Student: A lysine stands out at this site, amid tryptophans and phenylalanines. It belongs to a DinB family protein from Flavobacteriales, and the binder is a nanobody.

Target: MPLLQQIEFLEKVIPSANKINLSVSDKRVDWHIDHSLKVIIYTSKALIASNPEDYKWKFNKWRFIIFIKGSFPRGKAKAPKRVTPKEIITTTEIQEQLAEAKELVINLKNLPKKSNFEHPIFGMLKRDKSITFIGMHTQHHINIINDILKV

Starting nanobody: QVQLQESGGGLVQPGGSLRLSCAASGLTLRIPLMGWFRQAPGKEREFVAMISIKSGSTDYADSVKGRFTISRDNGKNTVYLQMDSLKPEDTAVYYCAADTGKEPPDTGTNELDSWGQGTQVTVSS

Tutor: That is the target's Lys61, numbering each chain sequentially. The complexes are computer models, so every structure and outcome here is predicted rather than measured.

Student: The first round makes Met50Pro/Thr58Met in the binder's CDR2. Met50 rests on the target's Phe59 and Phe64, while Thr58 grazes Phe64. Is this an upgrade?

Tutor: No, a large predicted downgrade, with no reliable placement of the binder. Proline may distort the strand and lose methionine's cover of those rings, though Met58 could contribute. The starting design remains the template, our best so far.

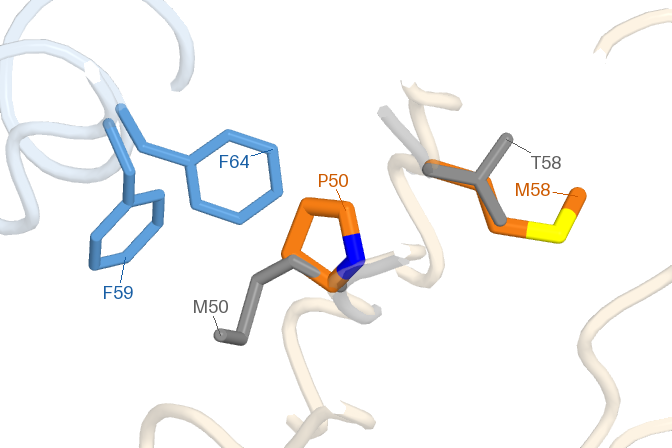
Met50Pro/Thr58Met is laid onto the earlier pose by the target's Phe59 and Phe64, with old side chains gray, new ones orange and target residues blue. In every panel, a dashed line is a polar contact in that particular model; a bond that most other predictions lack is treated as absent in the text.

Student: Pro32 in CDR1 has no steady contact, and Thr109 in CDR3 makes a backbone hydrogen bond to the target's Trp62. Would Pro32Val/Thr109Asn strengthen the grip?

Tutor: Yes, predicted binding strengthens, and this becomes the template. Val32 reaches the target's Ile65 and Asn109 keeps the bond. Elsewhere, the binder's Ser52 meets Phe64 and its Leu112 eases off Lys61. Added hydrophobic contact plausibly helps, but neither substitution is isolated.

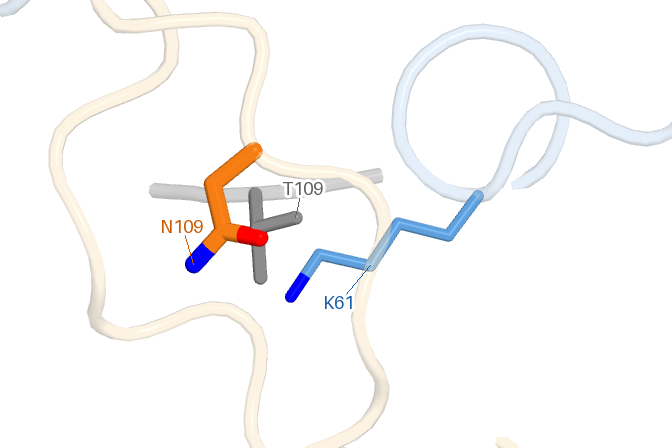
Thr109Asn is shown near the target's Lys61.

Student: Leu33 in CDR1 lies against the target's Phe64 and Ile65; Leu112 in CDR3 brushes Lys61. Does Leu33Arg/Leu112Tyr bind more tightly than the template?

Tutor: No, far less tightly in the prediction, which finds no convincing arrangement. I suspect arginine, a charge on a greasy patch near a lysine, but cannot clear the tyrosine.

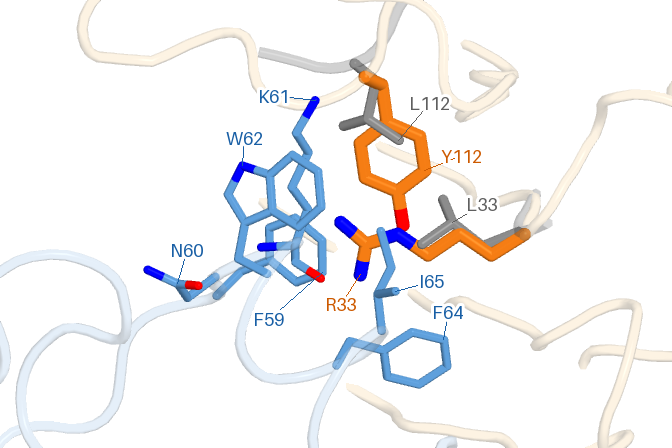
Leu33Arg/Leu112Tyr is laid onto the earlier pose by the target's Phe59, Lys61, Phe64 and Ile65.

Student: Val32 touches the target's Ile65, and Leu33 touches Phe64 and Ile65. Will Val32Asp/Leu33Ile let the binder engage more strongly?

Tutor: No, about as strongly in the model, so the template stands. Ile33 keeps leucine's partners, while Asp32 only skims Ile65. That suggests valine's contact is not essential.

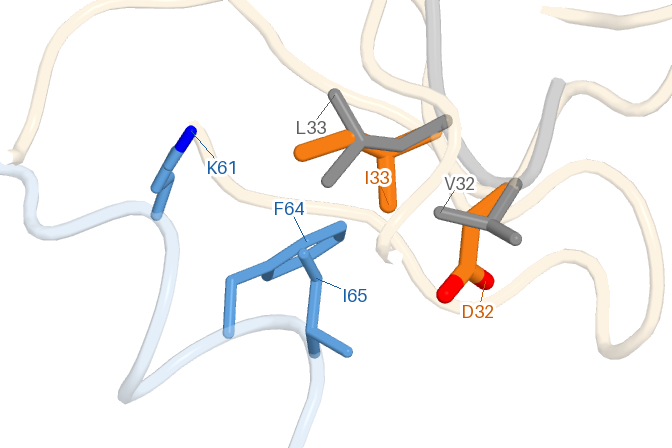
Val32Asp/Leu33Ile is shown with the target's Lys61, Phe64 and Ile65.

Student: Gly108 in CDR3 makes no lasting contact. Gain, loss or no change from Gly108Trp?

Tutor: A predicted gain, and the new template. Trp108 nestles among the target's Trp62, Ile66, Pro73, Lys76 and Ile121, and hydrogen-bonds to the Lys76 backbone. The binder's Pro105 and Asp106 give up some contacts, but the broad ring apparently more than compensates by filling a largely hydrophobic hollow.

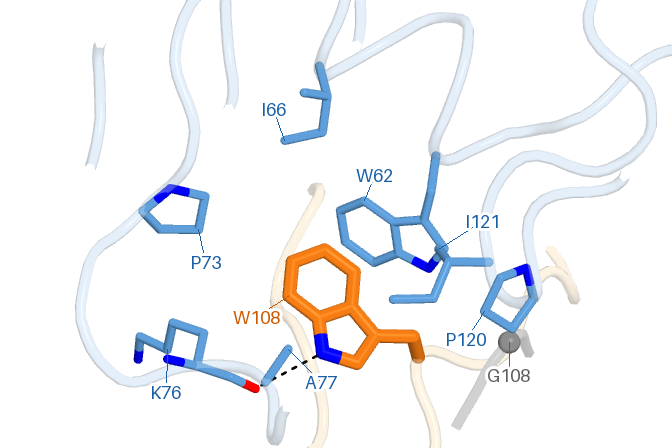
Gly108Trp is shown among the target's Trp62, Ile66, Pro73, Lys76 and Ile121.

Student: Leu33 still sits on the target's Phe64 and Ile65, and Leu112 just skims Lys61. Is Leu33Ile/Leu112Phe an upgrade?

Tutor: Yes, a predicted upgrade, and both substitutions enter the template. Ile33 adds contact with Lys61, while Phe112 lies against the target's Phe59 and Lys61. Lysine's hydrocarbon stem suits such nonpolar neighbours. Ile33 brought no gain alongside Asp32, which hints at Phe112 without isolating it.

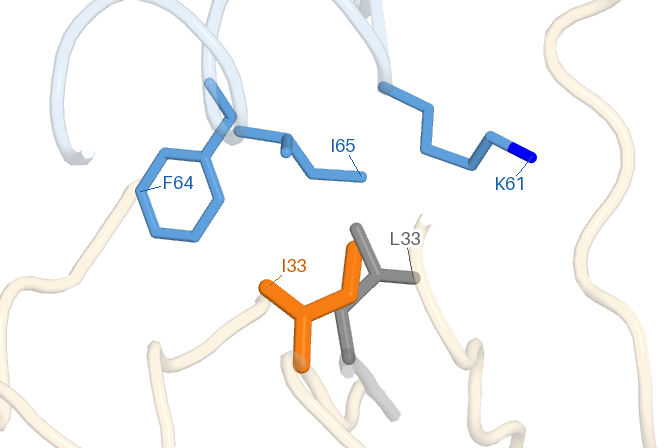
Leu33Ile is shown with the target's Lys61, Phe64 and Ile65.

Student: The binder's Asp59 in CDR2 touches the target's Trp57 and Phe64; Glu103 in CDR3 touches Trp62 and Pro73. Would Asp59Glu/Glu103Pro strengthen the grip?

Tutor: No, predicted binding stays roughly where it was, as does the template. Glu59 keeps the same partners and Pro103 shifts to the target's Lys76, so Glu103's contacts look replaceable.

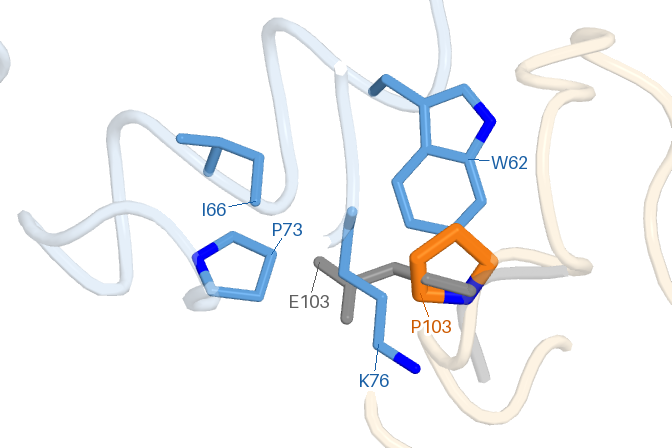
Glu103Pro is shown near the target's Trp62, Pro73 and Lys76.

Student: Ile33 contacts the target's Lys61, Phe64 and Ile65, and Glu103 contacts Trp62 and Pro73. Does Ile33Trp/Glu103Gln bind more tightly?

Tutor: No, it is predicted to bind much less tightly. Trp33 loses Lys61, Gln103 loses Pro73, and the binder's Asn110 drops its hydrogen bond to the Trp62 backbone. Since position 103 tolerated proline, tryptophan's bulk is the likelier cause.

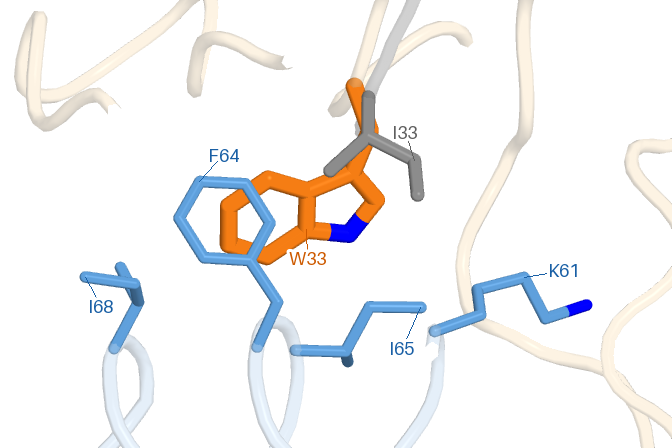
Ile33Trp is shown with the target's Lys61, Phe64, Ile65 and Ile68.

Student: Ser52 in CDR2 touches the target's Phe64 and Ile68. Asn110 in CDR3 touches Asn60 and Lys61, hydrogen-bonding to the backbone of Lys61 and Trp62. Will Ser52Val/Asn110Gln engage more strongly?

Tutor: No, far less strongly, by prediction. Gln110 keeps those bonds and adds one to the target's Ile121, yet loses the close packing. Val52 loses Ile68, and the binder's Ser57 and Asp59 lose contacts too. Either larger side chain might unseat the binder.

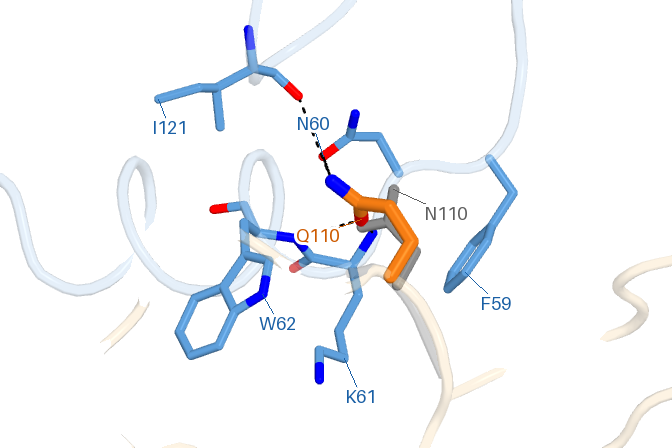
Asn110Gln is shown with the target's Asn60, Lys61, Trp62 and Ile121.

Student: The binder's Asp59 leans on the target's Trp57 and Phe64, while Gly101 in CDR3 brushes Trp62 and Ile65. Gain, loss or no change from Asp59Ile/Gly101Val?

Tutor: No predicted change, and the template stays. Ile59 adds the target's Phe59, while Val101 finds no steady partner. The acid at 59 seems dispensable, but extra hydrophobic contact brings no evident reward.

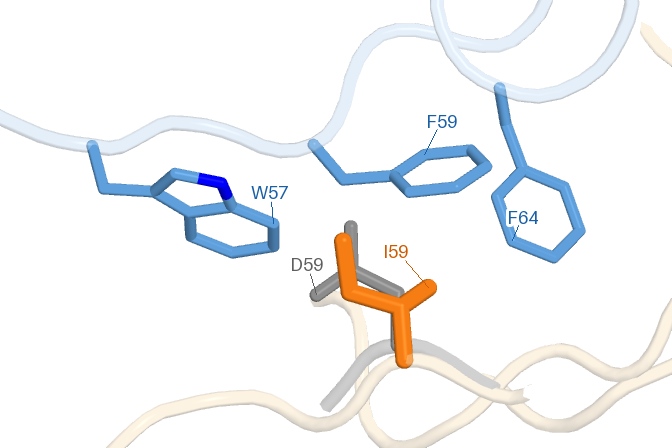
Asp59Ile is shown with the target's Trp57, Phe59 and Phe64.

Student: Ile51 in CDR2 grazes the target's Phe64. Asp99 in CDR3 lies against Lys61 and forms a salt bridge with it. Is Ile51Lys/Asp99Tyr an upgrade?

Tutor: No, a predicted downgrade. Lys51 still only grazes Phe64. Tyr99 touches the target's Lys61, Trp62 and Ile65, but the salt bridge is gone, and the binder's Asn110 loses contacts. Packing probably cannot replace the charge pair, though Lys51 may also disturb the fold.

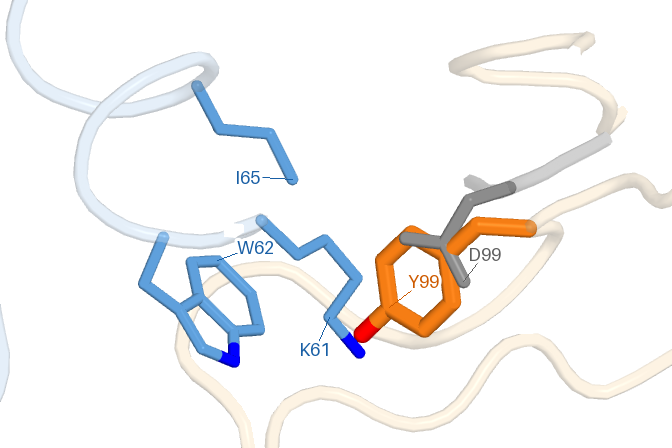
Asp99Tyr is shown with the target's Lys61, Trp62 and Ile65.

Student: The binder's Ser57 in CDR2 meets the target's Ile68, and Gly101 skims Trp62 and Ile65. Would Ser57Ala/Gly101Val strengthen the grip?

Tutor: No, the modelled grip is about the same, so neither is kept. Ala57 adds the target's Phe64, and Val101 now reaches Trp62. The contacts don't explain why nothing improves.

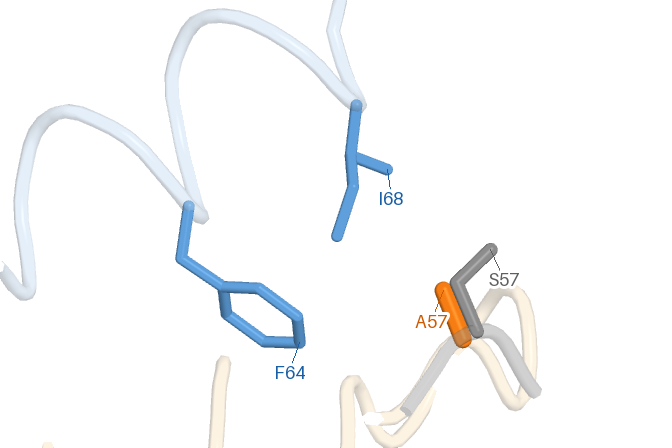
Ser57Ala is shown with the target's Phe64 and Ile68.

Student: Ser55 in CDR2 hardly reaches the target's Ile68. Does Ser55Ile bind more tightly?

Tutor: No, just as tightly in the prediction, leaving the template unchanged. Ile55 does settle against Ile68, but perhaps this edge is too exposed for that to matter.

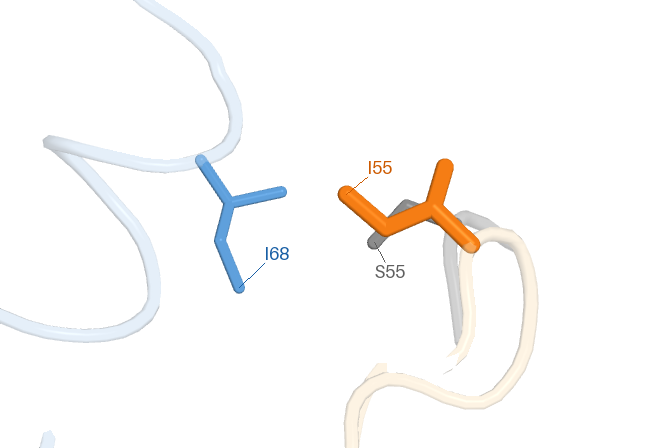
Ser55Ile is shown beside the target's Ile68.

Student: And Ser57, touching the target's Ile68: will Ser57Val let the binder engage more strongly?

Tutor: No, it is expected to engage about as strongly, and Ser57 stays. Val57 reaches both Phe64 and Ile68, while the binder's Asp59 slips off the target's Trp57. Position 57 appears indifferent among these small residues.

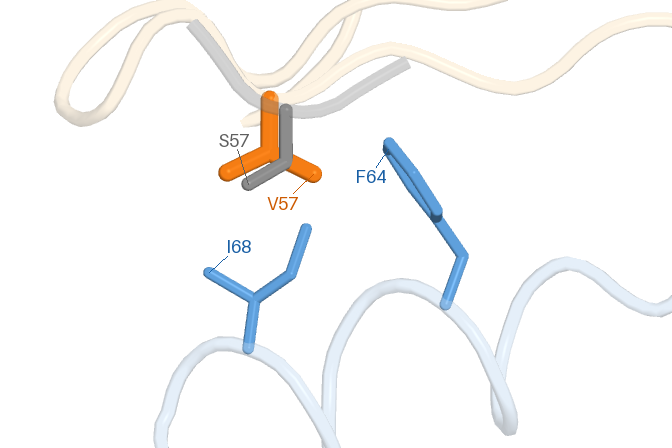
Ser57Val is shown with the target's Phe64 and Ile68.

Student: Asp99 holds its salt bridge to the target's Lys61. Gain, loss or no change from Asp99Gly?

Tutor: A large predicted loss, with no dependable pose. This lone substitution shows that Asp99 matters in the model. Glycine removes both charge and packing and may loosen the loop; tyrosine at least offered packing, which could explain that variant's smaller loss.

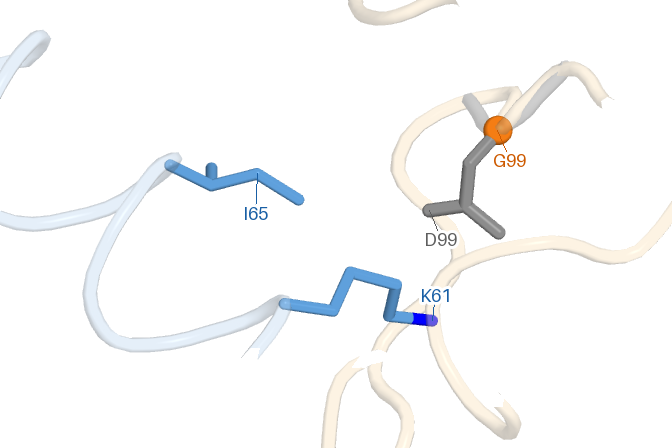
Asp99Gly is laid onto the earlier pose by the target's Lys61 and Ile65.

Student: Which design is best overall?

Tutor: The template carrying Pro32Val/Leu33Ile/Gly108Trp/Thr109Asn/Leu112Phe. It is predicted to bind far better than the start, with a confidently modelled interface.

Final nanobody: QVQLQESGGGLVQPGGSLRLSCAASGLTLRIVIMGWFRQAPGKEREFVAMISIKSGSTDYADSVKGRFTISRDNGKNTVYLQMDSLKPEDTAVYYCAADTGKEPPDTWNNEFDSWGQGTQVTVSS

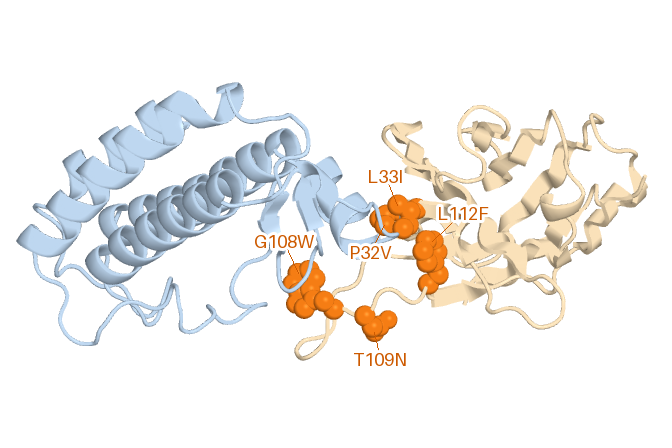
The whole final complex shows the target in pale blue, the binder in pale orange and side chains that differ from the start as orange spheres.

Student: So what does this target want from a binder?

Tutor: The predictions favor surrounding the target's Lys61, with the binder's Asp99 pairing its charge and Ile33 and Phe112 alongside. They favor tryptophan at 108 for the hollow by the target's Trp62, and binder residues 108 to 111 hydrogen-bonding along Lys61 and Trp62. The binder's Met50 and framework Phe37 and Phe47 supply nonpolar cover for the target's aromatic patch of Trp57, Phe59 and Phe64.

Binder positions 32, 55, 57, 59, 101 and 103 tolerate the changes tried, and extra hydrophobic contact around Ile68 brings no predicted gain. Above all, avoid losing Asp99. Paired substitutions also argue, less firmly, against arginine or tryptophan at 33, proline at 50, and enlarging Ser52 and Asn110 together.